# Designing a minibinder against ADP-ribosylation factor-like protein 3

The binder covers a mostly helical surface of ADP-ribosylation factor-like protein 3 from Neoptera, where nonpolar side chains lie among charged ones. It is a 75-residue minibinder that meets this surface with two helices. All structures and binding effects described here come from computational prediction, not from experiments.

Target sequence: MGLLSFLRKILGSKTKEVKILLLGLDNAGKTTLLKGLAKEDIEHVTPTVGFNIKTVRSQGFRLNVWDIGGQRRIREYWKKYFNEVDVLIYMIDSSDKQRFEESGYELVMLLSEEELQDVPVLIFANKQDLENAANISEIIEAFNLTMLNNRAWQIQPCSATLKEGIKEGMEWIGQTMKKK

Starting binder: MSEEEELEEEKKEAMAEFKRHIRVLFKLIKMLKSADPNDPKSYKSYMRLIRIAVRYIRELVEELKELEKLEEEIQ

The predicted pose of the binder on its target:
């Protein structure tokens, strides 16, 4: 059973499309995760021309994926994708401690958007298979995650390459959305 | 796109980014003012983020100054 099928099973038979944002800095592992999630049942992959946003529809989920940071011009276009988001997945390269400051600040900027005010946040601390990966306590402190006190949030250690910890993240999403 | 049109677009983008960082800075200051004085880790965390926001704002101010000088040179 695939990971999106697993999540769909937790959510039950619903007709409404579930919108997921999958964001993070470049090289955080978003593409690897997306390929793993979509490998089993890819219905539609559409790159947005000129904006490096990927849209994947599978199993009644709509995933919009892009690198956060980078070009300023496209940030105004991001607002189109913030409406009616059910969950935000934020990917972190746990081994790239030099970029924790940048990634943490980008997350703060992202969550300051009014349209994302009450959206649950799943943080994947990715690349835990690497020997130098920061542990969860280090990441919570470096990213100031305890300041997310006005929303449901969770941090999940994982390896998208080894497909470890991802199911646990999907389970958290499912349980969190059932409480809605 | 003319050189003048490219500069105007770049100024617009830099100004939008500047406003975004300003918005974040104000939210961080509000959070700092509400921080529990018995929790020095929270205080340090907000101050670190404020310093980052100020650094980006200063960089954008210098960029906007440079774009203004280039615009004057074209005219």
């Amino acid at each position: 059973m695939g990971l999106l099928s697993f999540l769909r099973k937790i959510l039950g038979s619903k007709t409404k499309e579930v919108k997921i944002l999958l964001l993070g800095l470049d090289n955080a592992g978003k593409t690897t995760l997306l390929k793993g999630l979509a490998k089993e049942d890819i219905e539609h992959v559409t790159p947005t021309v000129g904006f490096n946003i990927k849209t994947v529809r599978s199993q009644g989920f709509r995933l919009n994926v892009w690198d956060i940071g980078g070009q300023r011009r496209i940030r105004e276009y991001w607002k189109k994708y913030f409406n009616e988001v059910d969950v935000l997945i934020y990917m972190i390269d746990s081994s790239d401690k030099q970029r924790f400051e940048e990634s943490g600040y980008e997350l703060v900027m992202l969550l300051s958007e009014e349209e994302l005010q009450d959206v649950p946040v799943l943080i994947f601390a990715n690349k835990q298979d690497l020997e130098n990966a920061a542990n969860i306590s280090e990441i919570i402190e470096a990213f100031n995650l305890t300041m997310l006190n006005n929303r449901a949030w969770q941090i999940q250690p994982c390896s998208a390459t080894l497909k470890e910890g991802i199911k646990e993240g999907m389970e958290w999403i499912g349980q969190t959305m059932k409480k809605k | 796109m003319s050189e003048e049109e490219e500069l105007e677009e770049e100024k617009k983008e830099a100004m939008a980014e500047f406003k975004r960082h300003i918005r974040v800075l104000f939210k961080l200051i509000k959070m700092l003012k509400s921080a529990d004085p018995n929790d020095p880790k929270s205080y340090k965390s907000y101050m670190r983020l404020i310093r980052i926001a100020v650094r980006y704002i200063r960089e954008l101010v210098e960029e906007l100054k440079e774009l203004e000088k280039l615009e004057e040179e074209i005219q």

Every change is to the binder. Residues named below with numbers of 70 or higher belong to the target.

## E9->M / F18->L / L49->Y

Q: E9 and F18 in helix 1 make no lasting target contact, while L49 in helix 2 rests on target Y105 and V108. How does this variant compare with the start?

A: It is superior by the score and becomes the best design so far. Y49 keeps leucine's partners, adds G104 and hydrogen-bonds to the F143 backbone, although binder S45 loses its hydrogen bond to N144. The broader ring plausibly helps, but the changes are not tested separately.

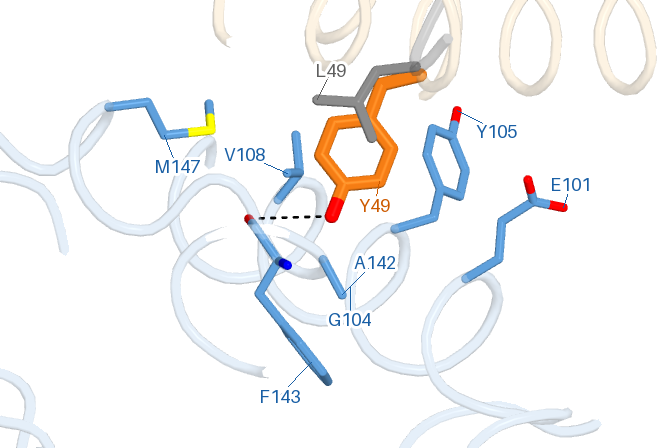
L49->Y is shown near target G104, Y105, V108 and F143, with the old side chain gray, the new one orange and target residues blue. In every panel, a dashed line is a polar contact in that particular model; a bond that most other predictions lack is treated as absent in the text.

## K12->R / E13->A / S42->G / R48->I

Q: K12 has no stable contact, and S42 grazes target N144 and T146. E13 lies against R72 and forms a salt bridge with R73; R48 touches E101 and hydrogen-bonds to the A142 backbone. What do these replacements do?

A: They are predicted to be beneficial and are carried forward. A13 still touches R73 and I48 still touches E101, but their polar bonds disappear, as does Y49's backbone hydrogen bond. The contacts do not explain the gain.

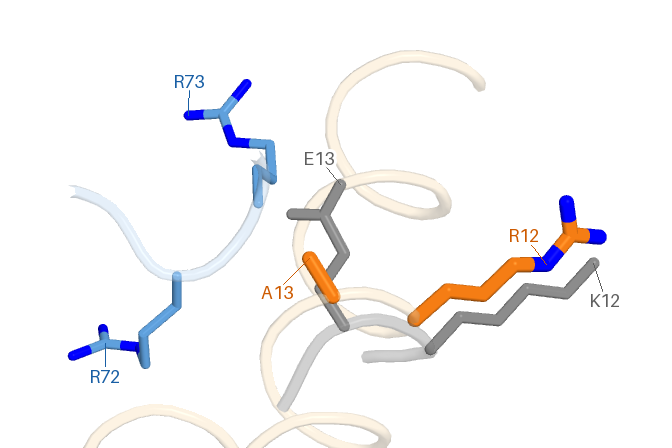
E13->A and K12->R are shown with target R72 and R73.

## V24->A / K41->N

Q: V24 in helix 1 sits against target Y105 and M109, and K41 in helix 2 pairs with E141. What follows from shortening both?

A: The variant is inferior by the score and is dropped. A24 reaches only M109, N41 offers E141 a hydrogen bond instead of a salt bridge, and binder R20 loses its pairing with E76. Alanine may leave the nonpolar patch underfilled.

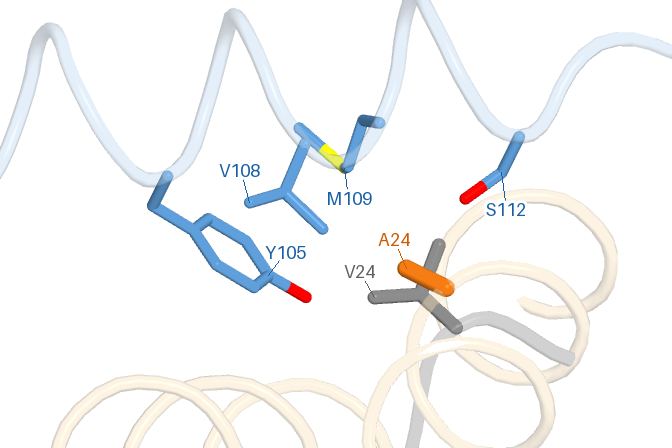
V24->A is shown with target Y105 and M109.

## R20->Q / R23->S / A53->I / Y56->F

Q: R20 lies along target R75 and forms salt bridges with E76 and E113; R23 also pairs with E113. A53 and Y56 both touch Y105. How does this set fare?

A: It is predicted to be strongly deleterious and is discarded. The model cannot place the binder reliably, so new contacts are unknown. Lost charge pairing and crowding at position 53 are both possible causes.

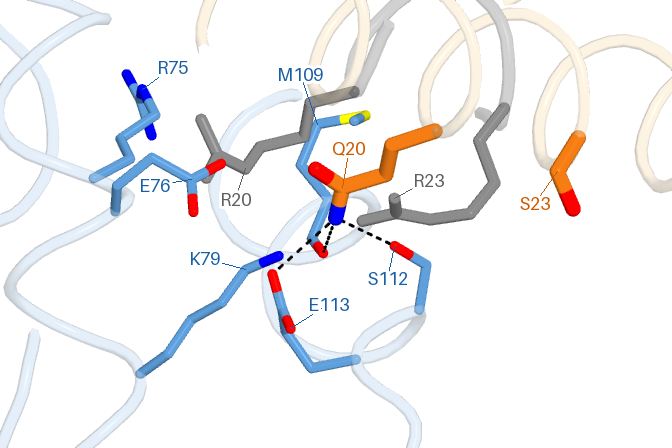
R20->Q and R23->S are shown with target R75, E76 and E113.

## Y46->V / Y56->L

Q: These helix 2 tyrosines rest on target M147 and Y105, respectively. What happens with aliphatic side chains in their place?

A: The predicted effect is neutral, and the best design so far stays. L56 still meets Y105, while V46 leaves M147 and only brushes N144. Binder R20 loses its E76 salt bridge. Neither ring seems essential here.

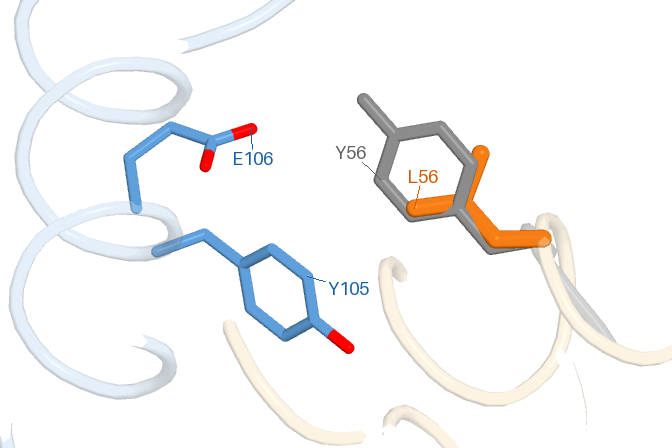
Y56->L is shown with target Y105 and E106.

## E10->Q / G42->H / Y46->K / L60->K

Q: E10 forms a salt bridge with target R73, and Y46 covers M147. G42 and L60 are just within reach of N144 and R72, respectively. What is the combined effect?

A: By the score, this variant is far inferior and is set aside. Q10 and H42 hold no lasting contact, K46 leaves M147, and K60 skims R72. Removing an acid and adding a lysine near the target's arginines may be electrostatically unfavorable.

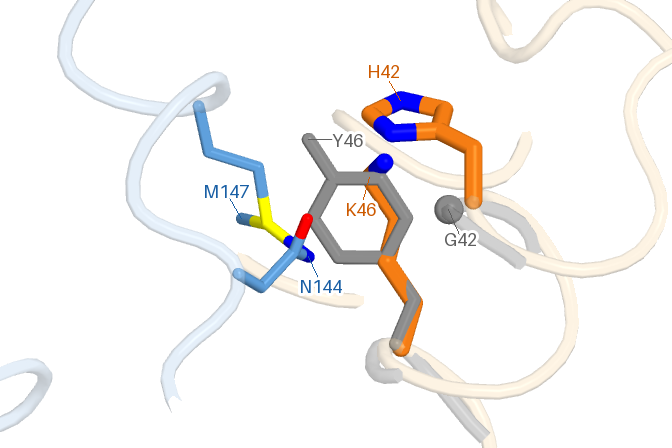
Y46->K and G42->H are shown with target N144 and M147.

## H21->V / K27->H

Q: In helix 1, H21 hydrogen-bonds to target Y105 and nestles against Y105 and M109. K27 hydrogen-bonds to the S112 backbone. How does the pair of changes perform?

A: The prediction is strongly deleterious, with no dependable binding arrangement, and neither change is kept. Valine lacks both histidine's ring and its hydrogen-bonding nitrogens, which may matter, though K27->H could contribute.

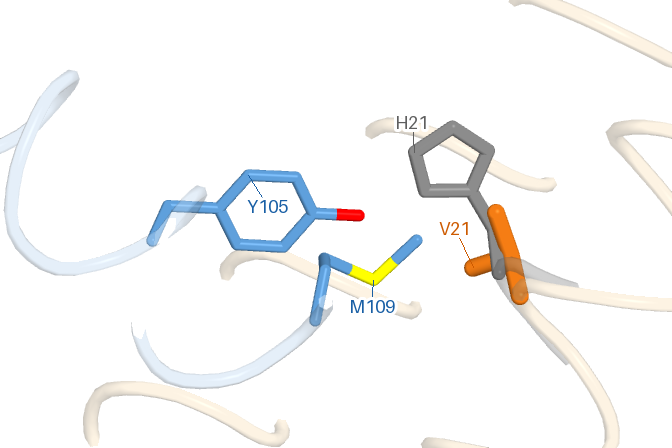
H21->V is shown with target Y105 and M109.

## R20->M / Y46->T

Q: R20 bridges target E76 and E113 beside R75, and Y46 contacts M147. Where does this variant rank?

A: It is inferior by the score and is not retained. M20 lies against R75 and M109 but cannot form salt bridges, and T46 only grazes N144. The binder's E17 and K41 also lose their salt bridges. Since valine at 46 is tolerated, the lost charge at 20 is the likelier cause.

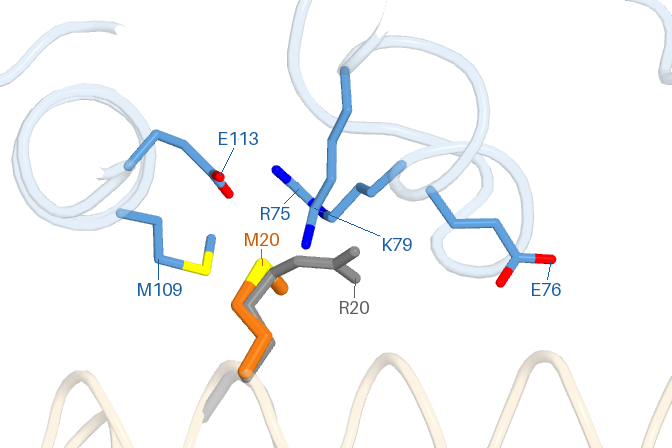
R20->M is shown with target R75, E76, M109 and E113.

## H21->N / Y49->W

Q: H21 hydrogen-bonds to target Y105 and touches M109, while Y49 covers G104, Y105 and V108. What comes of a smaller residue at 21 and a larger one at 49?

A: The combination is predicted to be deleterious and is dropped. N21 keeps the hydrogen bond but loses the packing. W49 extends to F143 and M147, while binder R23 and K41 lose salt bridges. A hydrogen bond alone may not replace histidine's ring, or tryptophan may be too bulky.

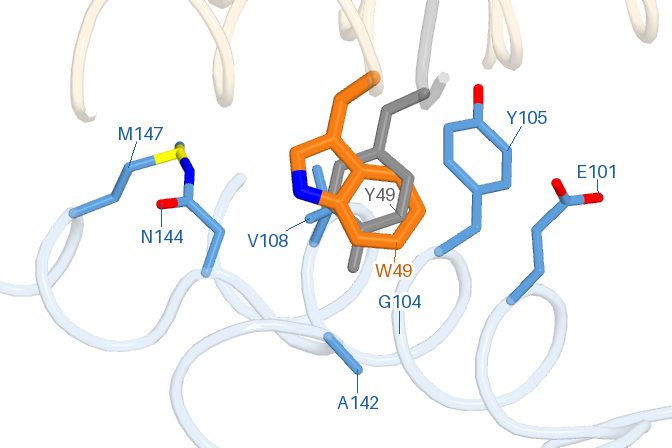
Y49->W is shown with target G104, Y105, V108 and M147.

## A14->V / S45->V

Q: A14 in helix 1 has no persistent contact, and S45 in helix 2 lies against target N144. What does valine do at both sites?

A: This variant is superior by the score and becomes the best design so far. V14 reaches target R73, V45 stays against N144, and binder Y46 gains a hydrogen bond to N144. The branched side chains probably fill space at opposite ends of the interface.

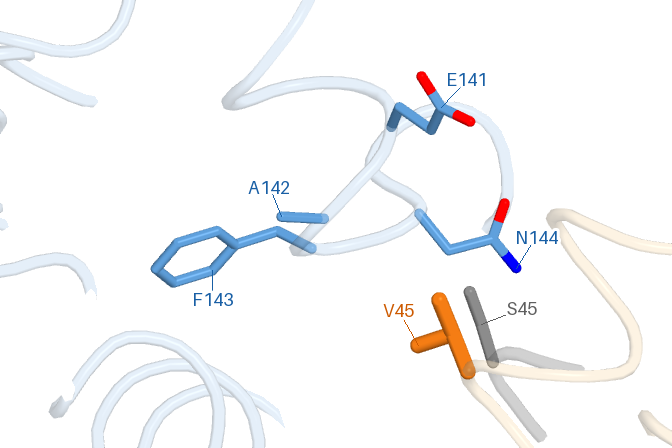
S45->V is shown with target E141, A142, F143 and N144.

## E17->V / R23->G / I48->V / E63->V

Q: E17 lies against target R72 and pairs with R75, and E63 pairs with R73. R23 now only skims S112 and E113, while I48 touches E101. How do the replacements fare?

A: They are predicted to be deleterious and are not kept. V17 and V48 preserve the packing, but G23 and V63 make no stable contact. Binder R51 gains a salt bridge to E101. Losing acids opposite the arginines may hurt, and glycine may destabilize helix 1.

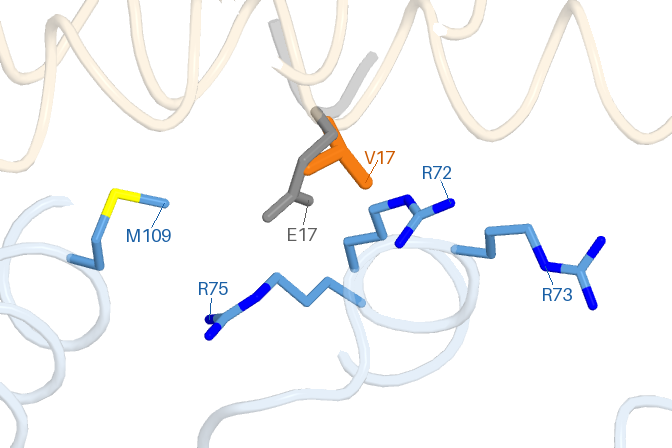
E17->V is shown with target R72, R73 and R75.

## E10->Y / R23->N / G42->Q / A53->I

Q: E10 pairs with target R73, and A53 sits against Y105. R23 brushes S112 and E113, and G42 brushes N144. What is the outcome?

A: The variant is far inferior by the score and is discarded. Y10 loses the salt bridge, N23 has no lasting contact, and Q42 remains marginal. I53 reaches Y105 and M109, while binder V24 loses Y105. Isoleucine may crowd this patch, consistent with the earlier A53->I variant.

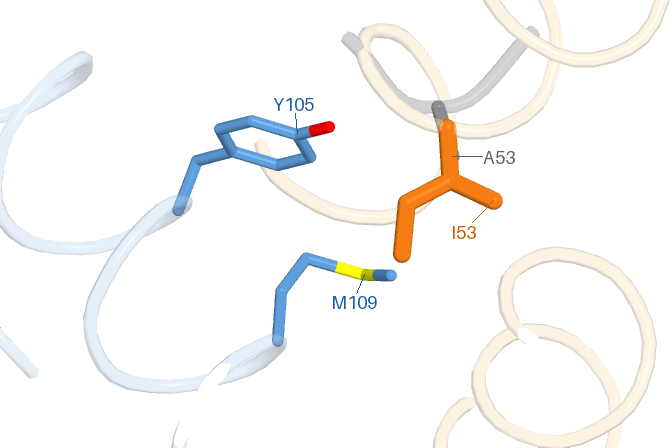
A53->I is shown with target Y105 and M109.

## E10->D / V24->A / L60->D

Q: E10 pairs with target R73, V24 meets Y105 and M109, and L60 has no consistent target contact. What do these changes bring?

A: A strongly deleterious effect is predicted, so they are dropped. D10 keeps its salt bridge and D60 gains one with R72, but A24 loses M109. Underfilling at 24 may again contribute, and aspartate at 60 could disturb the binder's own fold.

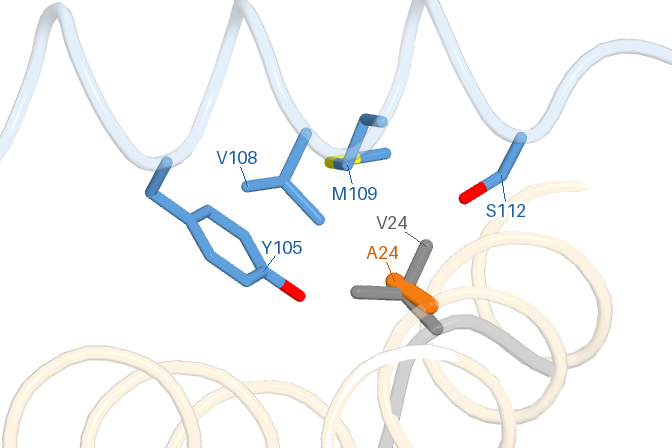
V24->A is shown with target Y105 and M109.

## E10->D / K27->L

Q: E10 forms a salt bridge with target R73, while K27 now only grazes S112. How does this pair compare with the best design so far?

A: It is predicted to be neutral and is not adopted. D10 scarcely reaches R73 and L27 has no stable contact. New bonds from binder R23 to S112 and binder E63 to R72 may compensate. This suggests that E10->D is not the main problem in the previous variant.

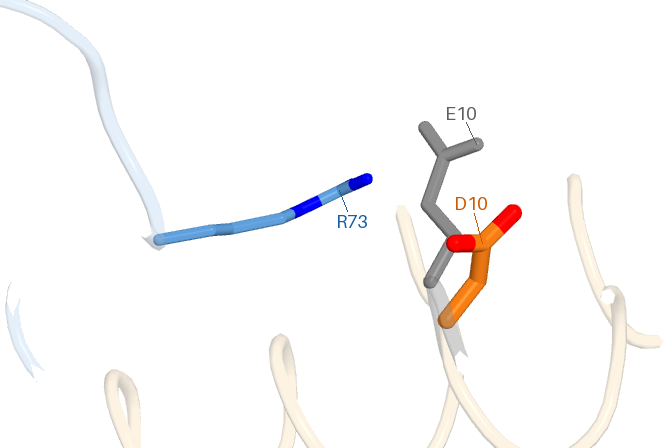
E10->D is shown with target R73.

## R23->V / K41->W / Y49->H / E63->D

Q: R23 skims target S112 and E113, K41 pairs with E141, Y49 covers G104, Y105 and V108, and E63 pairs with R73. What is the net effect?

A: The score is about level, so the best design so far stands. V23 and D63 lack stable contacts, and W41 rests on E141. H49 loses V108 but keeps G104 and Y105, hydrogen-bonding to the latter's backbone. The lost salt bridges appear replaceable here, perhaps through new hydrogen bonds from binder E17 and Y56.

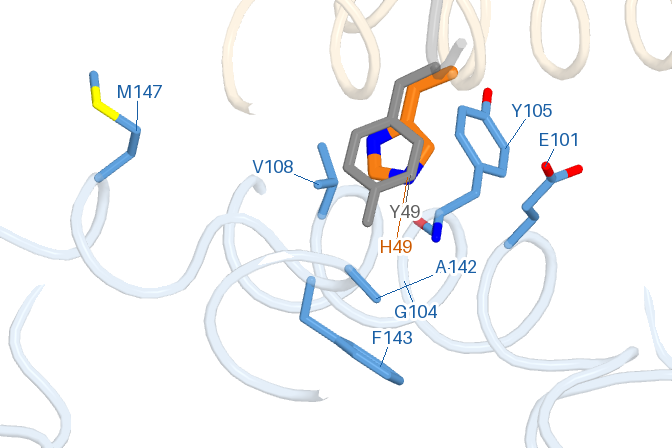
Y49->H is shown with target G104, Y105 and V108.

## V14->S / E17->K / R20->E / I48->R

Q: V14 touches target R73 and I48 touches E101. E17 pairs with R75, and R20 with E76 and E113. What happens in this variant, which reverses both charges?

A: It is far inferior by the score, yields no trustworthy placement and is discarded. K17 would face arginines and E20 would face glutamates, so repulsion is a likely cause, though the other changes may contribute.

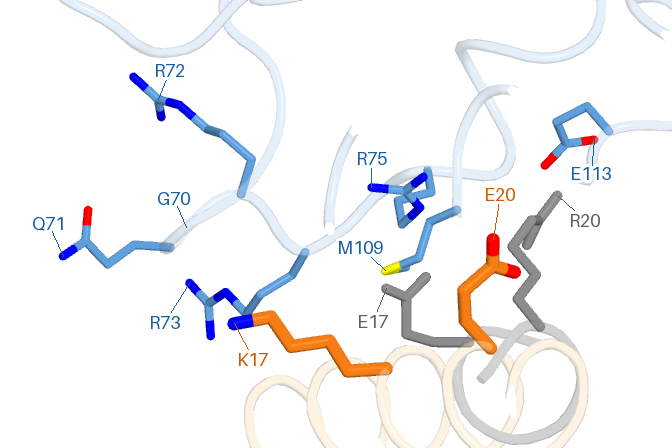
R20->E and E17->K are shown with target R72, R73, R75 and E113.

## What the target wants from a binder

The overall best design carries E9->M / K12->R / E13->A / A14->V / F18->L / S42->G / S45->V / R48->I / L49->Y. It is far superior to the start by the score, and its interface is predicted with confidence.

Final binder: MSEEEELEMEKRAVMAELKRHIRVLFKLIKMLKSADPNDPKGYKVYMIYIRIAVRYIRELVEELKELEKLEEEIQ

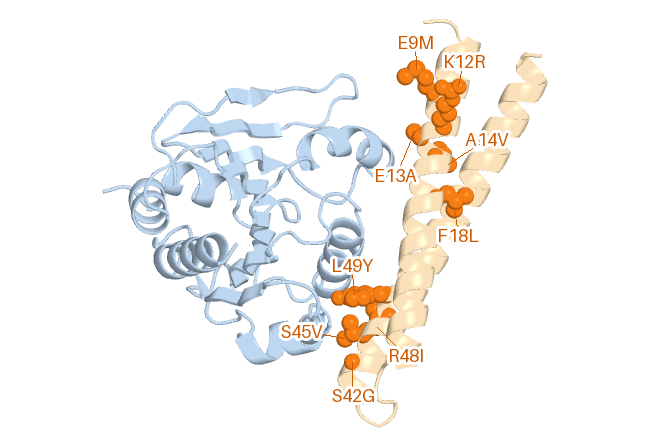
The final complex shows the target in pale blue, the binder in pale orange and side chains that differ from the start as orange spheres.

Because changes come in groups, preferences at single positions are inferences. Around target Y105, V108 and M109, the predictions favor close nonpolar packing: histidine at binder position 21, valine at 24, a moderate ring such as tyrosine at 49, isoleucine at 52, alanine at 53, and tyrosine or leucine at 56.

They also favor complementary charges, with binder acids at 10, 17 and 63 facing the target's arginines and R20 facing E76 and E113. Valines at 14 and 45 suit the edges, while positions 23, 27, 41 and 46 tolerate some substitutions.

The predictions argue against replacing R20 or H21, shrinking V24, enlarging A53, putting a charge at 60, or reversing the charges at 17 and 20.